# Substitutions in a nanobody directed at a DUF1573 domain-containing protein

The target is a DUF1573 domain-containing protein from Bacteroidota.

Target sequence: MKKFIITAFIAVSGMIAQAQTTPEVENKKQADIAFDKETHDFGAIPQNIPATYTFTFKNSGKEPLIVTNAVASCGCTTPEWTKEPIMPGKKGFIKATYNAASLGVFNKAVTVMSNGKKGTLTLYIKGDVKAPGEIQPGSKTVN

Starting nanobody, numbered sequentially rather than by an antibody scheme: QVQLQESGGGLVQAGGSLRLSCAASGNINSFLLIGWYRQAPGKEREFVAAITRSGHTAYADSVKGRFTISRDNAKNTVYLQMNSLKPEDTAVYYCASDLGTYWGQGTQVTVSS

Computed backbone of the complex, before any changes:
């Protein structure tokens, strides 16, 4: 390596680079996020019992993947996600918890932002909140 | 503009330890991720370790368990503690900001058998 101007290791740090010759380059390798599925249907769920689903994804790219944010479409949904950088081939998660406070059918989005090739993508949770006593046998309750 | 300056490289016998430092001219909390890559002669640069501004870490499989990355926000510096060094760890080590936006000049690490 020739030099990288600057930063000269010599305390010429007071200068500004210029120089950067930079490198041009950006690292052409990229992270990429691949989910197992992008929509989860809770089915019928009881009112006021929070329902949680964990979306699993893999870093299918060649650089560490970072989920920079996950934002729900409403305050009724709370996202949580893997905070560590995820190495190529390894898995991470986005967990979405719906508070189930309002009765009726819902379809809520979680927008996931990352340094992956796609930048952003959207996950969905849906279901039908029933009053207590309306949940039929066979329904699943999830947290 | 951010400048990154590595130090701490050198020659060490296999099994030994070194600690690399990366001092940044800007606030390291402004980066999503800061960490280390390395490049051996004739090989492509490879990821070594990184730490997020909240302190979460990631490591390449080849160094996990032997290397530890840490940060000191008051000194605006990121460290790579390298233990149980092997000849295969010989490379120029580069500090890099998130997304590879800025790179340091590199510091040589040589591990002799």
């Amino acid at each position: 390596m020739k030099k990288f101007i600057i930063t000269a290791f010599i305390a010429v740090s007071g200068m500004i680079a210029q120089a950067q010759t930079t490198p041009e380059v950006e690292n052409k390798k990229q992270a990429d996020i691949a989910f197992d599925k992008e929509t989860h249907d809770f089915g019928a769920i009881p009112q006021n019992i929070p329902a949680t689903y964990t979306f699993t994804f893999k870093n299918s790219g060649k650089e560490p993947l970072i989920v920079t944010n996950a934002v729900a479409s409403c305050g009724c949904t709370t996202p949580e996600w893997t905070k560590e950088p995820i190495m190529p081939g390894k898995k991470g998660f986005i967990k979405a918890t719906y508070n189930a406070a309002s009765l009726g059918v819902f379809n809520k989005a979680v927008t996931v932002m990352s340094n992956g090739k796609k930048g952003t993508l959207t996950l969905y949770i849906k279901g039908d909140v029933k009053a207590p006593g309306e949940i039929q046998p066979g329904s699943k309750t999830v947290n | 503009q951010v400048q990154l300056q590595e130090s701490g490289g050198g020659l060490v016998q296999a099994g030994g330890s070194l600690r690399l430092s990366c001092a940044a001219s800007g606030n390291i909390n402004s980066f999503l991720l800061i960490g280390w890559y390395r490049q051996a002669p004739g090989k492509e640069r490879e990821f070594v370790a990184a730490i997020t501004r909240s302190g979460h870490t990631a490591y390449a499989d080849s160094v996990k368990g032997r290397f530890t990355i840490s940060r000191d926000n008051a000194k605006n510096t990121v460290y790579l503690q390298m233990n149980s060094l092997k000849p295969e760890d010989t490379a120029v080590y580069y500090c890099a900001s998130d997304l590879g936006t800025y790179w340091g000049q590199g510091t040589q690490v040589t591990v002799s058998s």

All structures and effects on binding described here are computed predictions, not measurements.

## 1. His56→Phe/Asp98→Glu

In the binder, His56 of CDR2 rests against target Lys83 and Glu84, while Asp98 of CDR3 has no stable partner on the target. Given these substitutions, predicted binding drops. The variant cannot be placed reliably on the target, so contacts do not show which change is responsible. The starting design remains the parent sequence, the best design so far and the basis of the next variant.

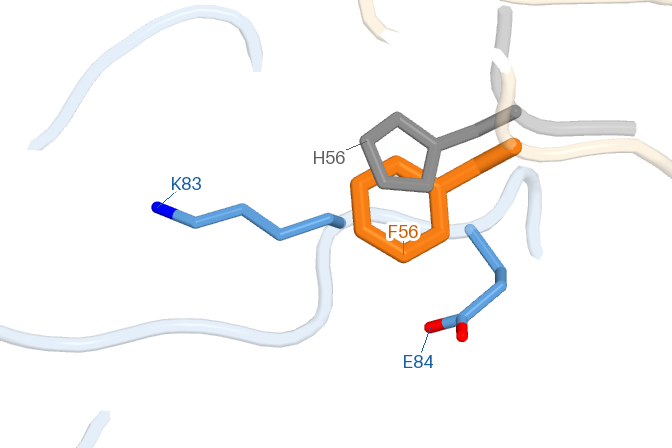
Binder His56→Phe beside target Lys83 and Glu84, with the old side chain in gray, the new one in orange and target residues in blue. Dashes in these pictures mark polar contacts in a single prediction; the description keeps to bonds found in a majority of the models.

## 2. Thr57→Ile/Ala58→Ser/Tyr59→Trp

Within CDR2, Ala58 lies against target Pro85, Thr57 grazes target Glu84 and Pro85, and Tyr59 just reaches target Met87. The predicted consequence is weakened binding, and the parent sequence is kept. No dependable binding geometry emerges, and the effects of the three adjacent changes cannot be separated.

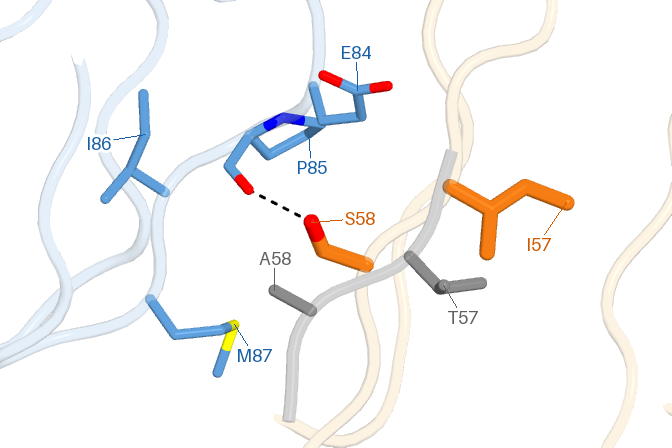
Binder Thr57→Ile and Ala58→Ser with target Glu84, Pro85, Ile86 and Met87.

## 3. Gly100→Leu

Gly100, in CDR3, makes no lasting contact with the target. Introduced here, leucine is a setback for modelled binding and is not retained. Its contacts are uncertain, but the loop may need glycine's flexibility or offer no suitable place for a hydrophobic side chain.

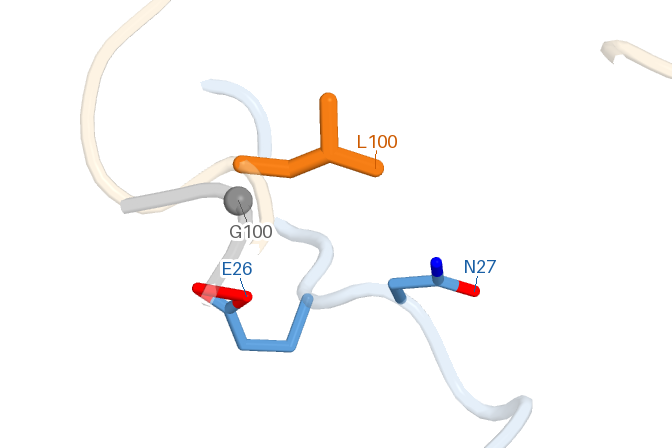
Binder Gly100→Leu, laid onto the parent's pose, near target Glu26 and Asn27.

## 4. Ala58→Met/Gly100→His

Two small binder residues are enlarged: Ala58, which touches target Pro85, and Gly100, which has no steady partner. For this variant, we would expect binding to be weaker than that of the parent sequence, which stays in place. The complex is poorly defined, so crowding of target Pro85 by methionine is only a possibility.

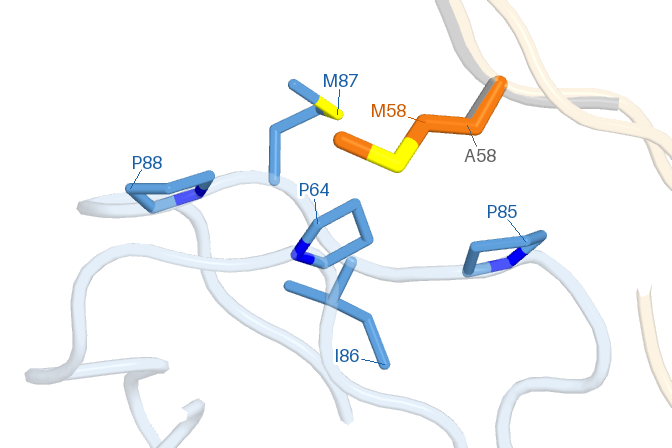
Binder Ala58→Met, laid onto the parent's pose, among target Pro64, Pro85, Ile86, Met87 and Pro88.

## 5. Ala58→Ser/Leu99→Phe

Binder Ala58 meets target Pro85, and Leu99 of CDR3 brushes target Asn115. Applied together, the substitutions are predicted to be detrimental to binding, and neither is carried forward. The variant has no trustworthy placement. A hydroxyl may suit the nonpolar proline ring poorly, although the bulkier phenylalanine could equally be the cause.

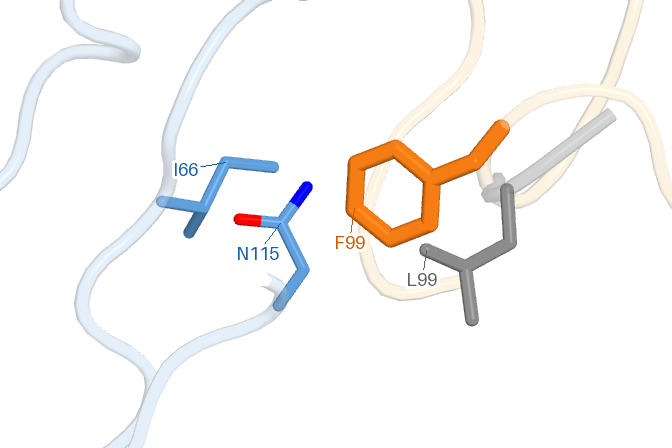
Binder Leu99→Phe, laid onto the parent's pose, with target Ile66 and Asn115.

## 6. Gly100→Arg

A long, positively charged side chain replaces binder Gly100, which does not steadily engage the target. The binder ends up binding worse in the prediction, and the parent sequence stands. With no reliable orientation on the target, the arginine cannot be assigned a partner, and contacts leave the loss unexplained.

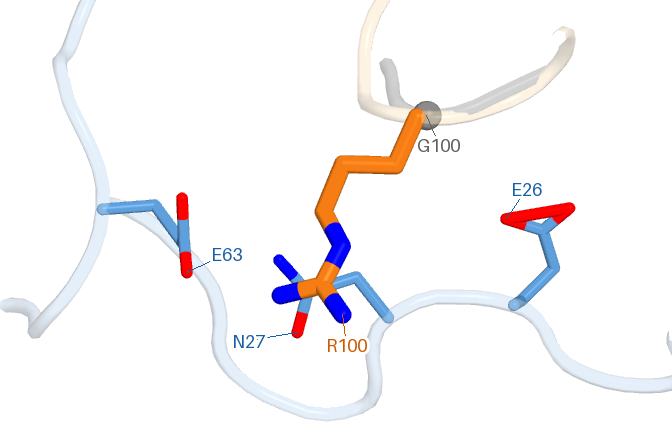
Binder Gly100→Arg, laid onto the parent's pose, near target Glu26, Asn27 and Glu63.

## 7. Asn29→Ser/His56→Gly

Asn29 of CDR1 has no persistent target contact, whereas binder His56 leans on target Lys83 and Glu84. Computed binding drops, and the pair is discarded. The new interface is unresolved, but glycine removes the side chain that met those two residues, which is a plausible cost.

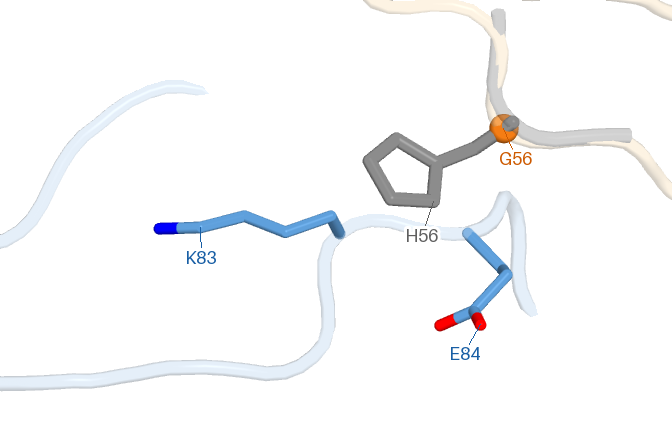
Binder His56→Gly, laid onto the parent's pose, with target Lys83 and Glu84.

## 8. Leu32→Gln/Ala58→Asp

Leu32 of CDR1 covers target Ile66 and Thr68, and binder Ala58 adjoins target Pro85. The expected consequence is weakened binding, leaving the parent sequence unchanged. No clear binding mode is found. A carboxylate beside proline may lose water without gaining a partner, though its effect is not isolated from that of the glutamine.

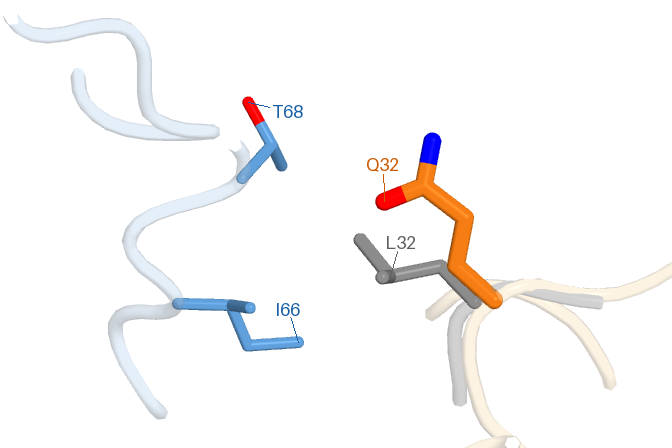
Binder Leu32→Gln, laid onto the parent's pose, with target Ile66 and Thr68.

## 9. Asp98→Glu

Binder Asp98, which lacks a regular target contact, is lengthened by one methylene group with its charge intact. On its own, this is a setback for predicted binding and is not adopted. The variant's position on the target is uncertain, and contacts do not explain why so conservative a change matters.

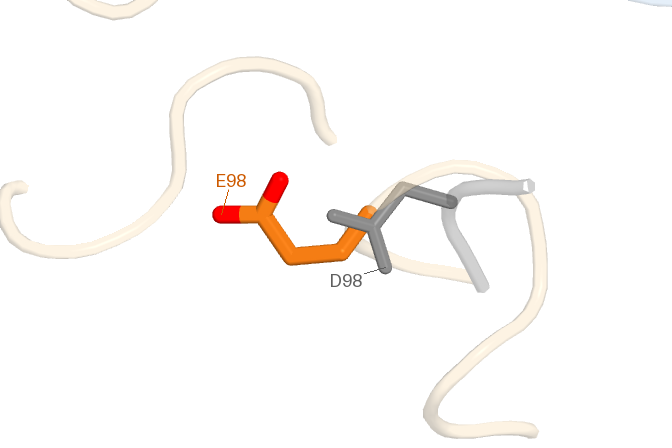
Binder Asp98→Glu, with no target residue close enough to be drawn.

## 10. Leu33→Asn/Tyr59→Asp

Leu33 of CDR1 sits against target Ile66, and binder Tyr59 lightly touches target Met87. We would expect this variant to bind more weakly than the parent sequence, so it is set aside. Its contacts cannot be established, but both changes put polar groups near hydrophobic target side chains, probably a poor match.

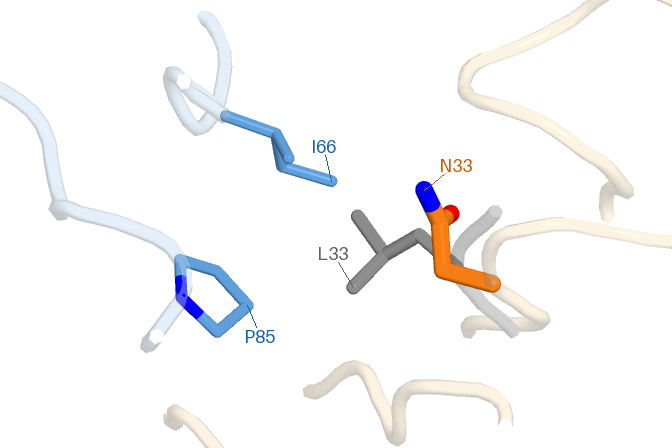
Binder Leu33→Asn with target Ile66 and Pro85.

## 11. His56→Tyr/Thr57→His/Ala58→Met

In CDR2, His56 contacts target Lys83 and Glu84, Thr57 skims target Glu84 and Pro85, and Ala58 rests on that same proline. The triple substitution is predicted to be detrimental to binding and is not kept. No settled arrangement results. Three larger side chains in a row may be more than this surface accommodates.

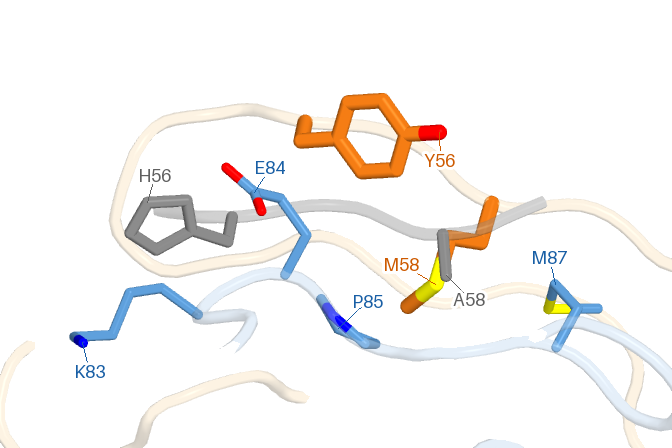
Binder His56→Tyr and Ala58→Met with target Lys83, Glu84, Pro85 and Met87.

## 12. Leu33→Phe/Thr52→Ser/Gly100→Asp

One residue changes in each CDR: Leu33 touches target Ile66, Thr52 touches target Pro85, and Gly100 has no consistent contact. The binder ends up with poorer modelled binding, and the parent sequence is retained. The geometry is again doubtful. An awkward aromatic ring, the loss of threonine's methyl group or the added negative charge could each contribute.

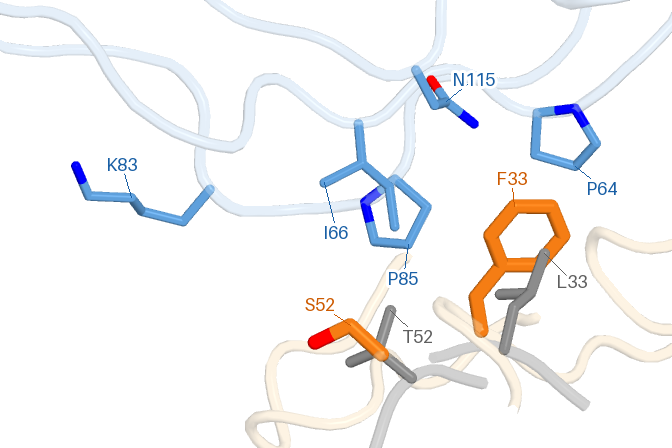
Binder Leu33→Phe and Thr52→Ser with target Pro64, Ile66, Lys83, Pro85 and Asn115.

## 13. Leu32→His/Leu33→Met/Asp98→Glu

Both binder leucines contact target Ile66, and Leu32 also reaches target Thr68, while binder Asp98 has no stable partner. Given the three substitutions, predicted binding rises, and this variant becomes the parent sequence.

The binder shifts on the target. His32 keeps only the contact with target Thr68, Met33 spans target Ile66 and Pro85, and Glu98 still lacks a steady partner. Flexible, unbranched methionine may help by linking two nonpolar residues, but no single change can be credited here. Since Asp98→Glu alone is unfavorable, its cost is apparently outweighed or altered by the others.

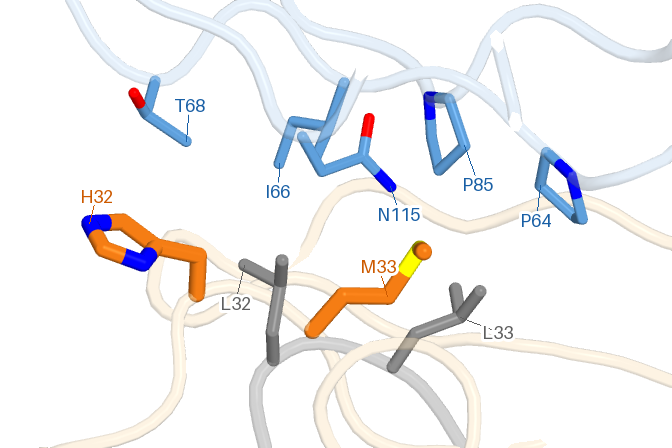
Binder Leu32→His and Leu33→Met with target Pro64, Ile66, Thr68, Pro85 and Asn115.

## 14. Ala58→Glu

In the new parent sequence, binder Ala58 still lies against target Pro85. The predicted consequence of glutamate is greatly weakened binding, so alanine stays. No credible complex is obtained. This single change suggests that the site needs a small, nonpolar side chain, consistent with the losses in variants carrying serine, methionine or aspartate there.

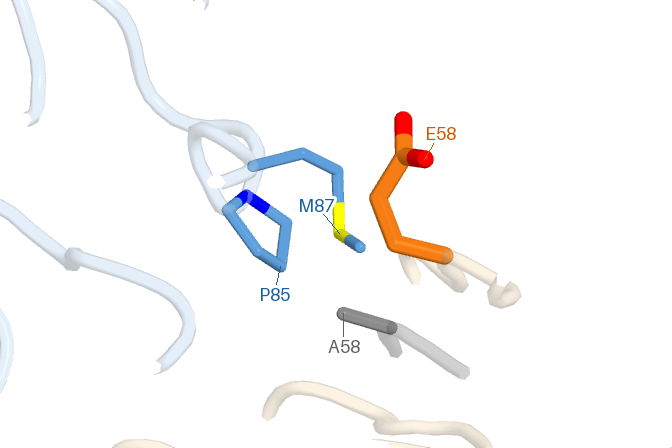
Binder Ala58→Glu with target Pro85 and Met87.

## 15. Gly100→Arg

Binder Gly100 still has no lasting target contact, and the substitution of variant 6 now enters a sequence carrying His32, Met33 and Glu98. Introduced into this binder, it is a large improvement for predicted binding and joins the parent sequence.

Arg100 forms a salt bridge with target Glu63, and the binder repositions. Binder Glu44 gains packing against target Lys29, as does binder Glu98 against target Asn115. Meanwhile, binder Tyr37 loses its hydrogen bond to target Glu63, and binder His56 leaves target Lys83. The charge pair probably drives the gain, but arginine's opposite effect in the starting design implies that it depends on one or more of the earlier substitutions.

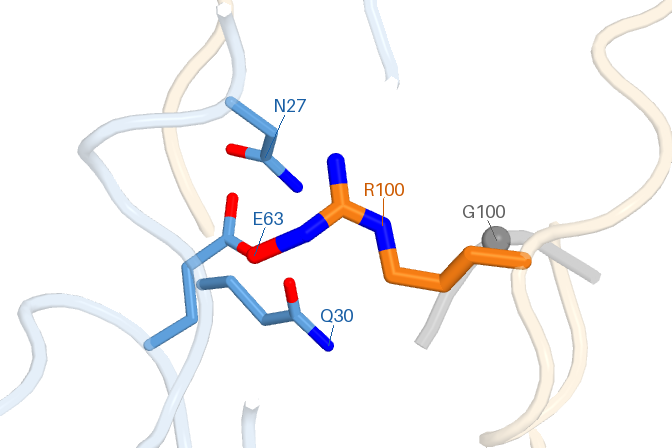
Binder Gly100→Arg, with the earlier binder laid onto the variant's pose, near target Asn27, Gln30 and Glu63.

## 16. Ser30→Arg/His56→Phe

Ser30 of CDR1 makes no steady target contact, and binder His56 now rests only on target Glu84. For this variant, we would expect binding to be stronger than that of the parent sequence, and both substitutions are carried forward.

Phe56 lies against target Lys83 as well as Glu84, whereas Arg30 finds no stable partner. Packing is lost between binder Glu44 and target Lys29, and between binder Thr52 and target Ile66. The phenyl ring may cover the aliphatic parts of the lysine and glutamate better than histidine does. However, an indirect contribution from Arg30 is not excluded, and Phe56 also appears in the unfavorable variant 1, so any benefit may depend on context.

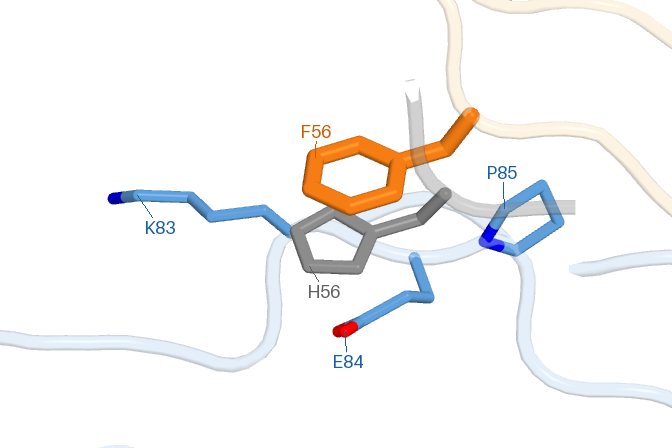
Binder His56→Phe with target Lys83, Glu84 and Pro85.

## 17. Met33→Leu

Binder Met33, which bridges target Ile66 and Pro85, reverts to the original leucine. Applied to this binder, the reversion is predicted to be strongly detrimental to binding, and methionine is retained.

Leu33 touches the same two residues, but the binder moves, and its Glu98 loses contact with target Ile66 and Asn115. Binder His32 gains contact with target Ile66, while target Glu63 gains a hydrogen bond from binder Tyr37 and packing from binder Arg100. These additions evidently do not compensate. Methionine's shape probably permits an overall fit that branched leucine does not, despite their similar hydrophobicity.

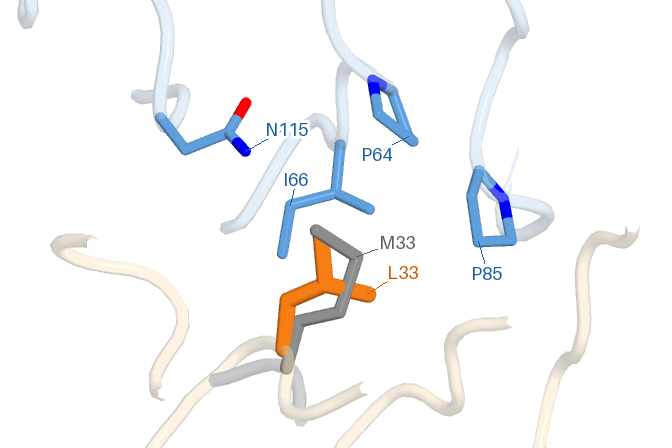
Binder Met33→Leu, with the earlier binder laid onto the variant's pose, near target Pro64, Ile66, Pro85 and Asn115.

## The resulting design and the target's preferences

The best design overall is variant 16, which carries Ser30→Arg/Leu32→His/Leu33→Met/His56→Phe/Asp98→Glu/Gly100→Arg. It is predicted to bind far better than the starting nanobody, and its interface is modelled with confidence.

Final sequence: QVQLQESGGGLVQAGGSLRLSCAASGNINRFHMIGWYRQAPGKEREFVAAITRSGFTAYADSVKGRFTISRDNAKNTVYLQMNSLKPEDTAVYYCASELRTYWGQGTQVTVSS

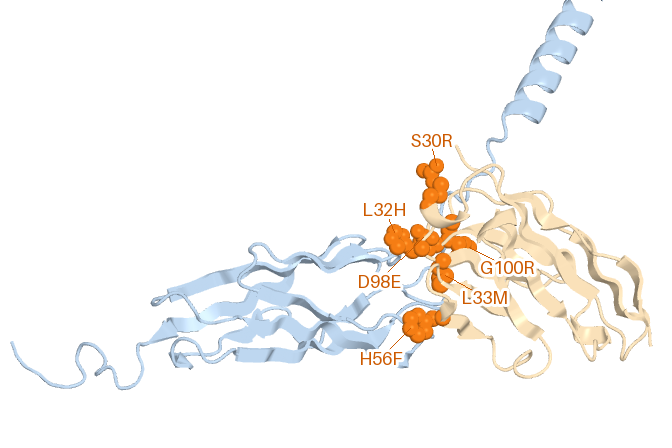
The whole final complex, with the target in pale blue, the binder in pale orange and side chains that differ from the start as orange spheres.

The predictions favor a binder that covers the nonpolar target residues Pro64, Ile66, Pro85 and Met87 with closely fitting side chains. Binder position 33 prefers flexible methionine across target Ile66 and Pro85, and position 58 is best left as alanine, which shares that proline with binder Thr52. Framework Phe47 supplies an aromatic ring against target Pro64 and Met87. Around this core, binder Phe56 meets target Lys83 and Glu84, His32 meets target Thr68, and Glu98 meets target Ile66 and Asn115, although none of these three is shown to help on its own.

The target's acidic residues favor a long, positive side chain at binder position 100, where arginine pairs with target Glu24 and Glu63 in the final design. Its benefit appears only with His32, Met33 and Glu98 already in the binder. The framework adds support: Tyr37 touches target Glu63, Trp103 lies against and hydrogen-bonds to target Glu24, and Arg45 makes a backbone hydrogen bond with target Lys29.

The predictions most clearly disfavor a larger, acidic residue at binder position 58 and a return to leucine at position 33. More tentatively, they argue against placing polar groups on the nonpolar core or removing the side chain at binder position 56.